Side-chain chemistry of a minibinder against a DUF3052 domain-containing protein

A surface of serines, exposed backbone and mixed charges is difficult to bind, because water already satisfies its polar groups and a binder must replace the hydrogen bonds it displaces. The site considered here, on a DUF3052 domain-containing protein from Actinomycetes, posed this problem with a serine-rich strand beside a loop carrying both charged and nonpolar side chains.

The target sequence, possibly one domain of the protein, was: MSATAGQAQSERSLAERLGFKASQVVQEIGYDDDCDEELRRSIEAVIGGELVDEDYEDVVDVVVLWWRDEDGDLVDGLVEARTSLADGGHIWLLTPKVGREGHVEPSDIGESAPTAGLSQTSSMSAAQDWSGTRLVAPKVRR

The starting design, an 80-residue minibinder, was: DLEEQARRMKEAARSGDYGAFSYDDYYNAFSQLYDYYEATGDEEAQRLAEEGLQYAKNGKETNDPADLEVAAEYIEYLFQ

Predicted structure:
Amino acid sequence: MSATAGQAQSERSLAERLGFKASQVVQEIGYDDDCDEELRRSIEAVIGGELVDEDYEDVVDVVVLWWRDEDGDLVDGLVEARTSLADGGHIWLLTPKVGREGHVEPSDIGESAPTAGLSQTSSMSAAQDWSGTRLVAPKVRR
Amino acid sequence: DLEEQARRMKEAARSGDYGAFSYDDYYNAFSQLYDYYEATGDEEAQRLAEEGLQYAKNGKETNDPADLEVAAEYIEYLFQ
Repeated sequence: MSATAGQAQSERSLAERLGFKASQVVQEIGYDDDCDEELRRSIEAVIGGELVDEDYEDVVDVVVLWWRDEDGDLVDGLVEARTSLADGGHIWLLTPKVGREGHVEPSDIGESAPTAGLSQTSSMSAAQDWSGTRLVAPKVRR
Repeated sequence: DLEEQARRMKEAARSGDYGAFSYDDYYNAFSQLYDYYEATGDEEAQRLAEEGLQYAKNGKETNDPADLEVAAEYIEYLFQ
């Protein structure tokens, strides 16, 4: 039954691989025509709702931040992405893959995330042209 | 044999077999590529090898094979 197991694994959606869950509120920042529409649809299918945009004013569970090297100071982008993030929430930082216009060096991510008060927990291929870096805030003690 | 190892890593990545090579396998491959590109003066490839090395290091720290997907993309790019 190895073919069935291989099919089941190859049929996992992009959003399931990134750990999205039903009923999460997911904010999207940095959307433009270079973004991956298949990934966006996959996320919406899993969470059972639409992505909210940067004008959304309530708490969100996950922020999806599309970021290209020319978009400016990554620390500033990450601080803004944290604004509405719930305790225990995380950011998926999506950056163009190696060889693509707007590619972001992993050292820049590694330096910027701690400065924005975030820790990198993992990275993966998020979509055909986009790498994903998962960033979390330290737990607040209370 | 760096070229042969890189070819096998590329094939495993294309087939989705990210467990075929360890984090240390990727780290060692990128370290050797870095040294090779340094010696030949290919600064862009040297920088890309350093980027791949960072993703292999990150994957070892997270113990998540998904990080190897990103590292494998660098292998594919450098040997296309």

None of the binders was made or assayed, and all structures and effects on binding are computed predictions.

The starting design met the target with helices 3 and 4. Helix 3 lay mainly against target V98, H103, E105 and P106, while helix 4 ran from the target strand at S123 to S125 toward the loop at K97 to G99. Each variant was made from, and compared with, the best design up to that point, called the working design.

E69D, in helix 4, ranked worse than the starting design and was dropped. The glutamate had formed a salt bridge with target R17 and a hydrogen bond to the backbone of target S125. The variant could not be placed reliably, but since aspartate keeps the charge and is one methylene shorter, inadequate reach was a plausible cause.

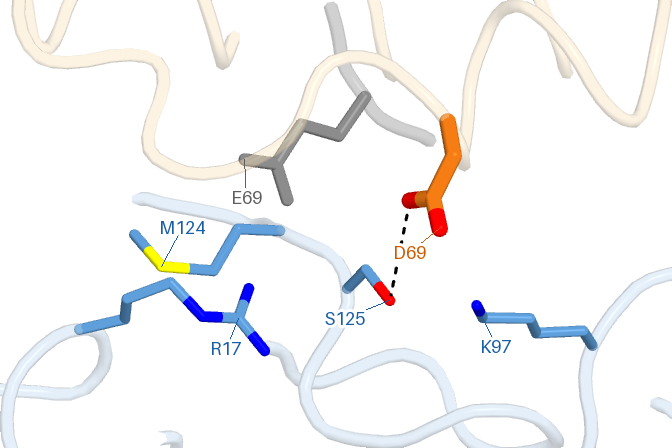
E69D near target R17, K97, M124 and S125, with the old side chain in gray, the new one in orange and target residues in blue. Throughout, dashed lines are the polar contacts of just the one model drawn; the description keeps to bonds found in a majority of the models.

In helix 3, E51A was predicted to impair binding. E51 had hydrogen-bonded to target H103 and rested against E105 and P106. Alanine gave no dependable model of the complex, suggesting that these contacts were worth more than relief from the neighboring negative charge of target E105.

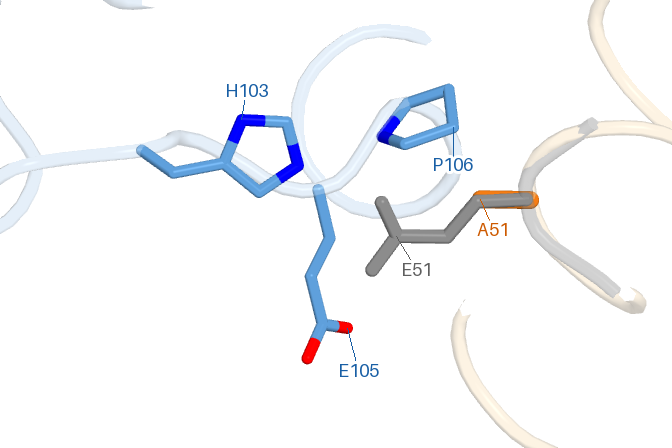
E51A, overlaid on the earlier design's pose, with target H103, E105 and P106.

A66S, in helix 4, ranked better and became the working design. Serine preserved alanine's contact with target M124 and added a hydrogen bond to the backbone of target S123. A small hydroxyl is well suited to exposed strand backbone, and this bond probably outweighed the accompanying loss of packing between binder E69 and target S125.

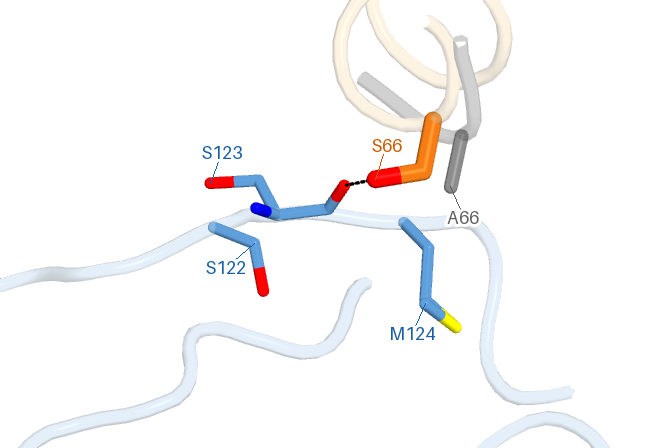
A66S beside target S122, S123 and M124.

The E73K variant was expected to be a much weaker binder. From helix 4, E73 had lain along target K97 and formed a salt bridge with it. No reliable pose emerged for the variant, presumably because the edit turned that attraction into repulsion between lysines.

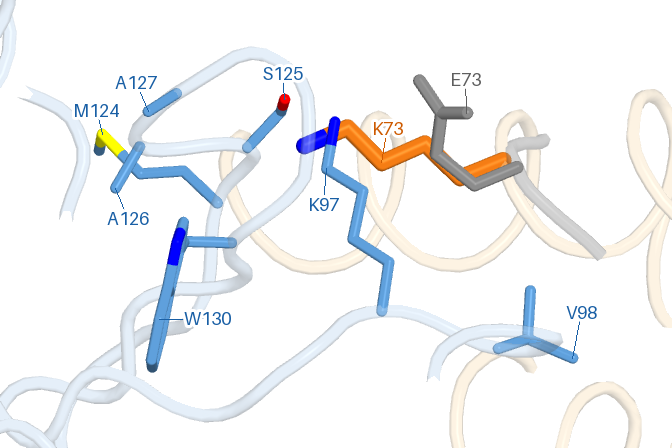
E73K, superimposed on the earlier design's pose, with target residues including K97, V98 and S125.

E69K ranked far worse, and its position on the target was uncertain. Lysine would bring a positive charge toward target R17, the glutamate's salt-bridge partner. Together with E69D, this suggested that both charge and length mattered here.

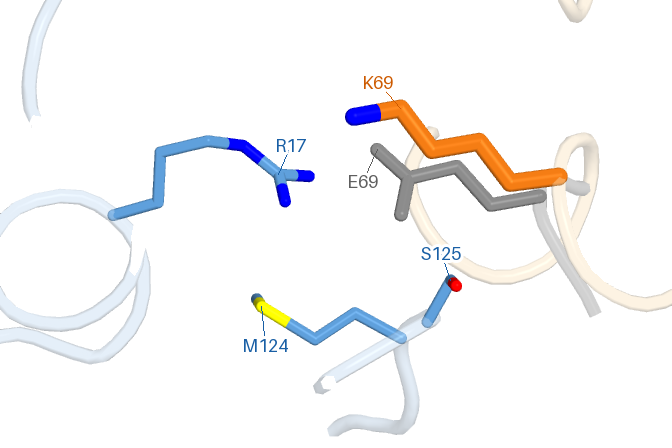
E69K, laid onto the earlier design's pose, with target R17, M124 and S125.

E73D was predicted to improve binding and was carried forward. Aspartate retained the packing and salt bridge with target K97 and made a hydrogen bond to target S125, which glutamate had shown in the starting design but not after A66S. Binder E69 also regained its packing against S125. The shorter acid apparently fitted better between the target's loop and strand.

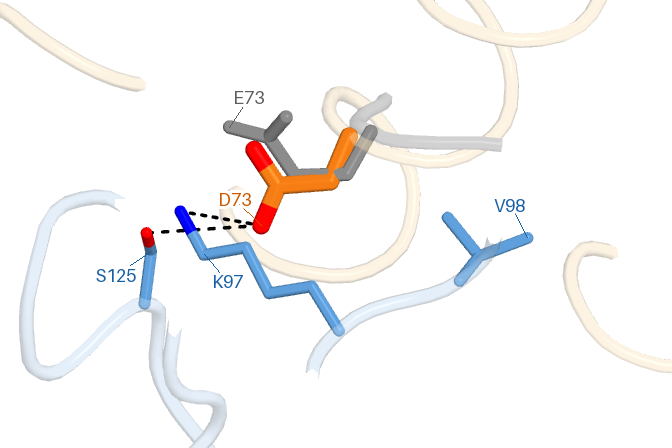
E73D with target K97, V98 and S125.

L48F, in helix 3, ranked far worse than the A66S/E73D working design and was set aside. Leucine had made a nonpolar contact with target V98. The larger, more rigid phenylalanine may have been hard to accommodate in this design, but without a trustworthy pose the cause remained unresolved.

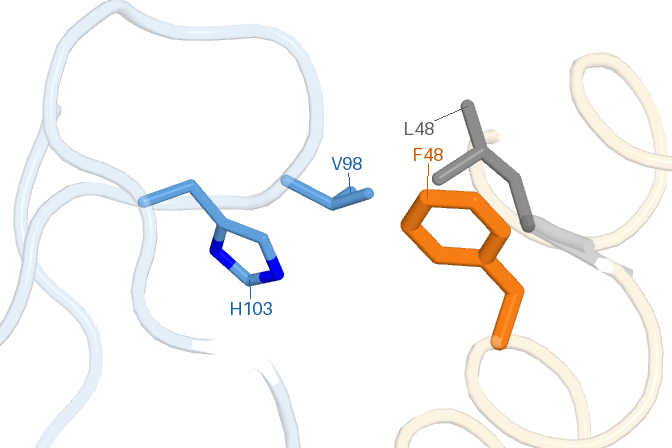
L48F near target V98 and H103.

With D67N, in helix 4, the design was expected to be a much stronger binder, and the edit was kept. Asparagine preserved the backbone-to-backbone hydrogen bond with target S123 but lost aspartate's other contacts with that residue. Its neighbors gained hydrogen bonds: binder D64 to target S122 and the S123 backbone, and binder S66 to S122. Removing a negative charge close to D64 may have let this whole segment settle against the strand.

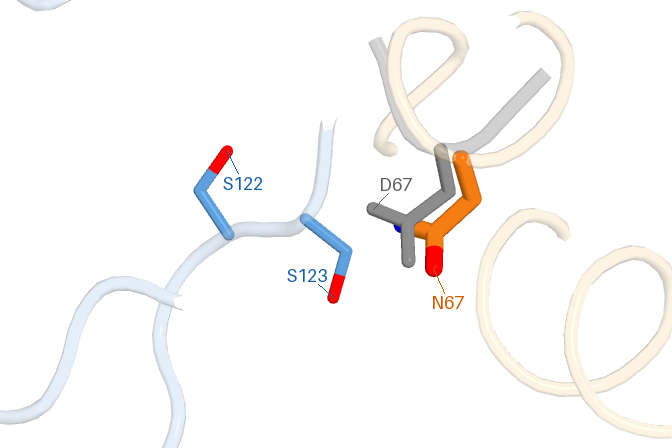
D67N alongside target S122 and S123.

Y77R, further along helix 4, was predicted to impair binding severely. Tyrosine had covered target V98 and G99, a stretch of loop suited to a flat ring. The arginine variant had no well-defined placement, perhaps because a flexible, charged chain was a poor substitute on that surface.

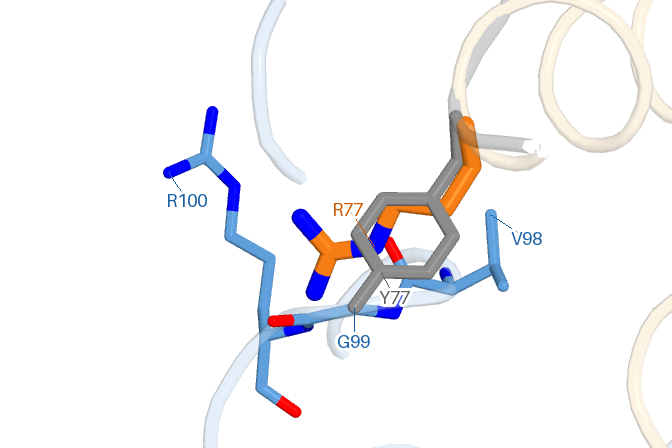
Y77R, overlaid on the earlier design's pose, with target V98, G99 and R100.

R47E, in helix 3, left the ranking essentially unchanged, and arginine was retained. The salt bridge from R47 to target E105 disappeared, and glutamate found no lasting partner. That ion pair therefore seemed to contribute little, as is common where water can solvate both charges.

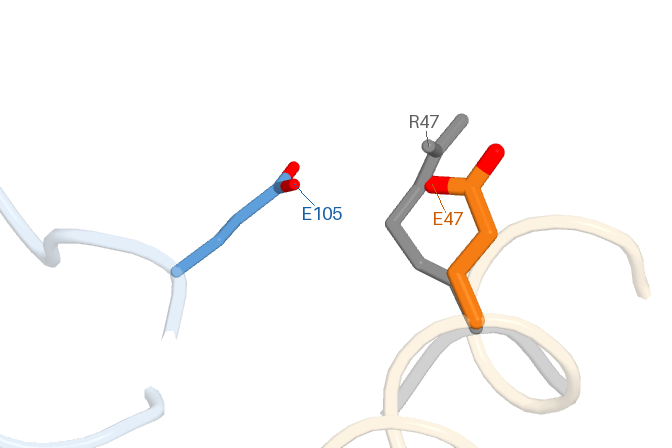
R47E and target E105.

The helix 4 edit Y74L ranked far worse. Tyrosine had both packed against target V98 and hydrogen-bonded to target H103, whereas the variant could not be positioned with confidence. Leucine offers nonpolar surface but lacks the ring and hydroxyl, and either loss could have been responsible.

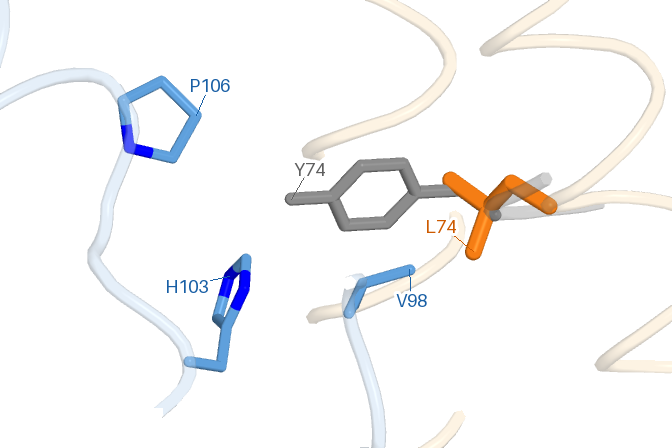
Y74L with target V98, H103 and P106.

D73Q was expected to give a much weaker binder. Glutamine can form hydrogen bonds but cannot replace aspartate's salt bridge with target K97, and no convincing complex was obtained. Because both acids had been accommodated here while lysine and glutamine fared badly, negative charge appeared to be the main requirement.

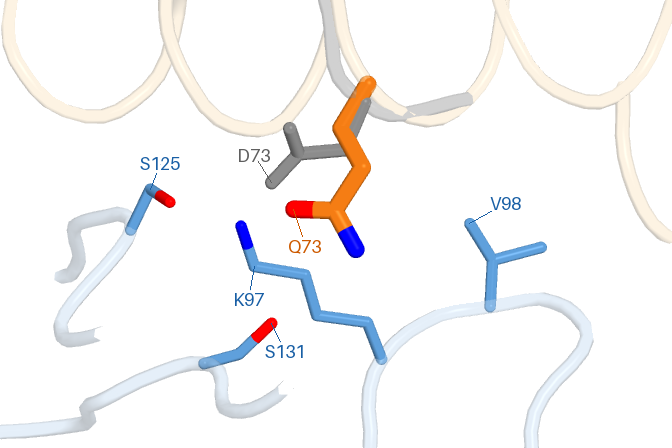
D73Q, superimposed on the earlier design's pose, with target K97, V98, S125 and S131.

T62L, in helix 3, was predicted to improve binding and entered the working design. Threonine had made no persistent contact, while leucine just grazed target Q120, T121 and S122. Extra coverage of the strand or leucine's greater helix propensity may have helped, though such light contacts did not establish the reason.

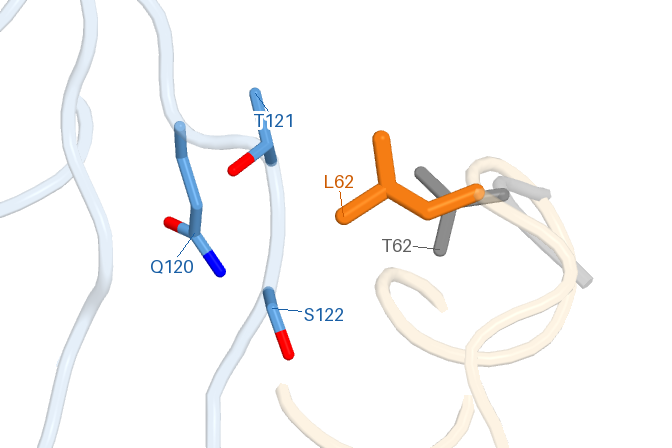
T62L near target Q120, T121 and S122.

Y77H ranked about level with the working design, so tyrosine stayed. Histidine lay against target V98 and G99 just as tyrosine had. Set beside the arginine result, this implied that an aromatic ring mattered here more than the tyrosine hydroxyl.

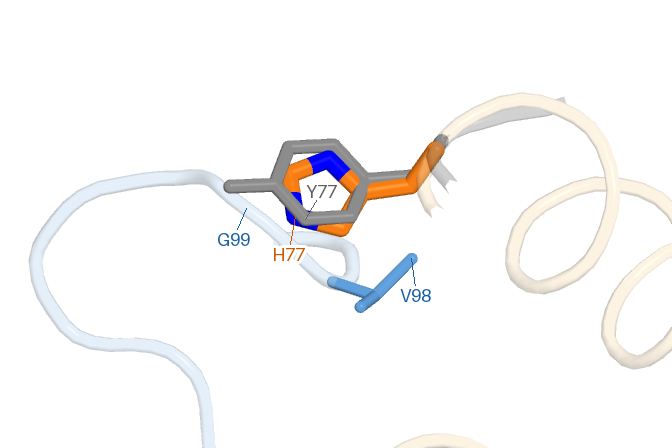
Y77H beside target V98 and G99.

L48F, now made in a design that also carried T62L/D67N, ranked better and was adopted. Phenylalanine contacted target V98 as leucine had, possibly burying more nonpolar surface. The contacts did not explain the reversal of the earlier result. The intervening edits may have anchored the binder well enough to accept the ring, although neither could be singled out.

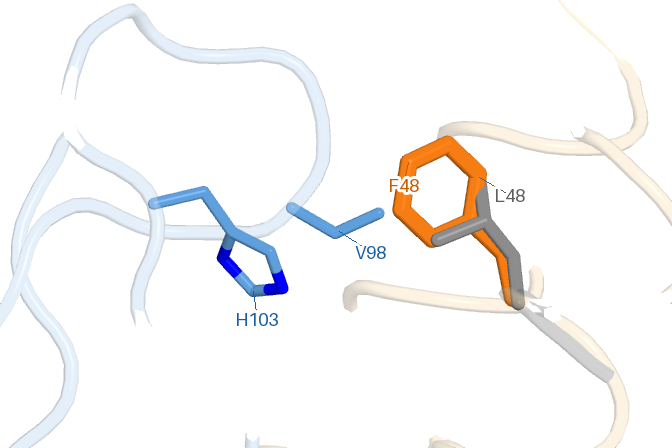
L48F with target V98 and H103.

D64P, in the loop between helices 3 and 4, was predicted to impair binding greatly. Aspartate had rested on target S122 and hydrogen-bonded to it and to the S123 backbone. Proline cannot supply those side-chain bonds and also constrains the loop, and either effect might explain why the variant lacked a reliable pose.

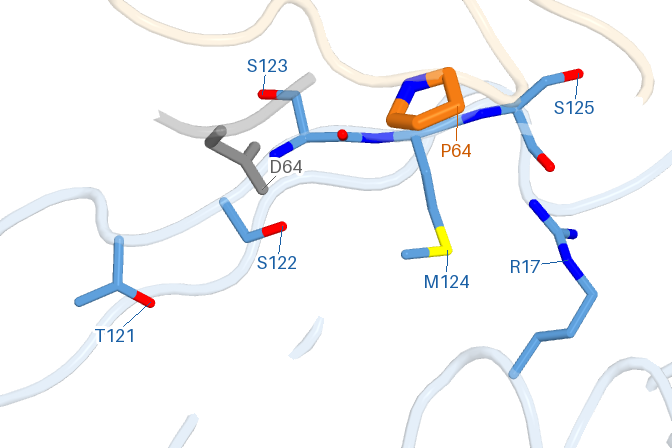
D64P, laid onto the earlier design's pose, with target R17 and T121 to S125.

E51R ranked far worse and was discarded. Arginine kept the hydrogen bond to target H103 and the packing against E105 and P106, and even replaced the like-charge approach to E105 with a salt bridge. Elsewhere, binder Y74 gained packing against H103, but binder Q54 lost its contact with P106 and binder D73 its hydrogen bond to target S125. The longer side chain may have shifted the interface at a cost greater than the local gain.

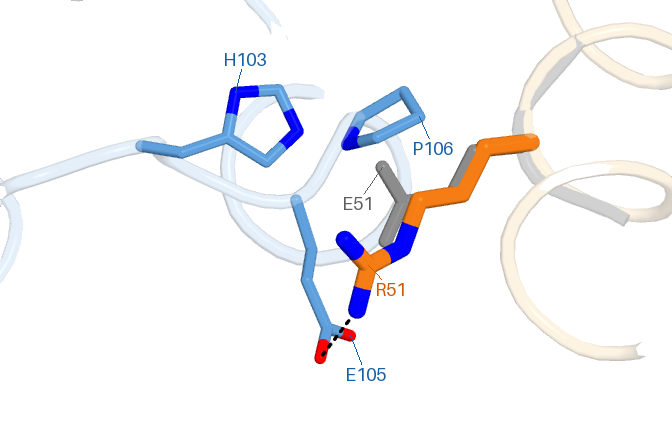
E51R with target H103, E105 and P106.

The best design overall was L48F/T62L/A66S/D67N/E73D, which ranked far better than the start and had a confidently predicted interface. Its sequence was: DLEEQARRMKEAARSGDYGAFSYDDYYNAFSQLYDYYEATGDEEAQRFAEEGLQYAKNGKELNDPSNLEVAADYIEYLFQ

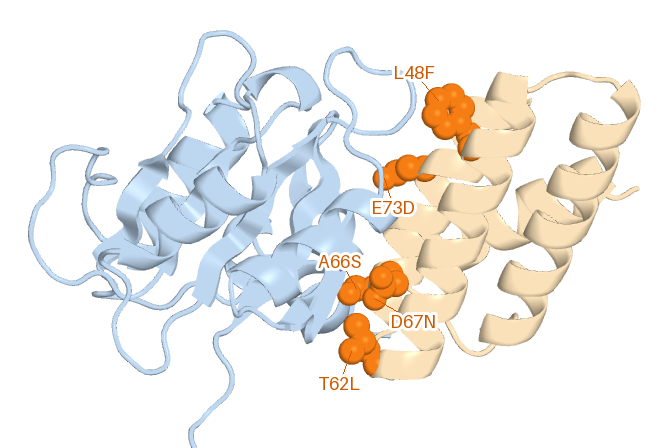
The whole final complex, with the target in pale blue, the binder in pale orange and side chains that differ from the start as orange spheres.

Along the target strand, the predictions favored a binder with compact hydrogen-bonding side chains: D64, S66 and a neutral N67 facing target S122 and S123, flanked by a leucine at 62 against target Q120. They favored acids of suitable length opposite the target's basic residues, with glutamate at binder position 69 for R17 and aspartate at 73 for K97, as well as glutamate at 51 for target H103. Around target V98 they favored rings, namely tyrosine at 74, tyrosine or histidine at 77, and phenylalanine at 48, the last only once T62L/D67N was present.

Binder position 47 tolerated either charge. Elsewhere, the predictions argued against reversing the charge at 51, 69 or 73, neutralizing 73, shortening 51 or 69, giving up the ring at 74 or 77, and placing proline at 64.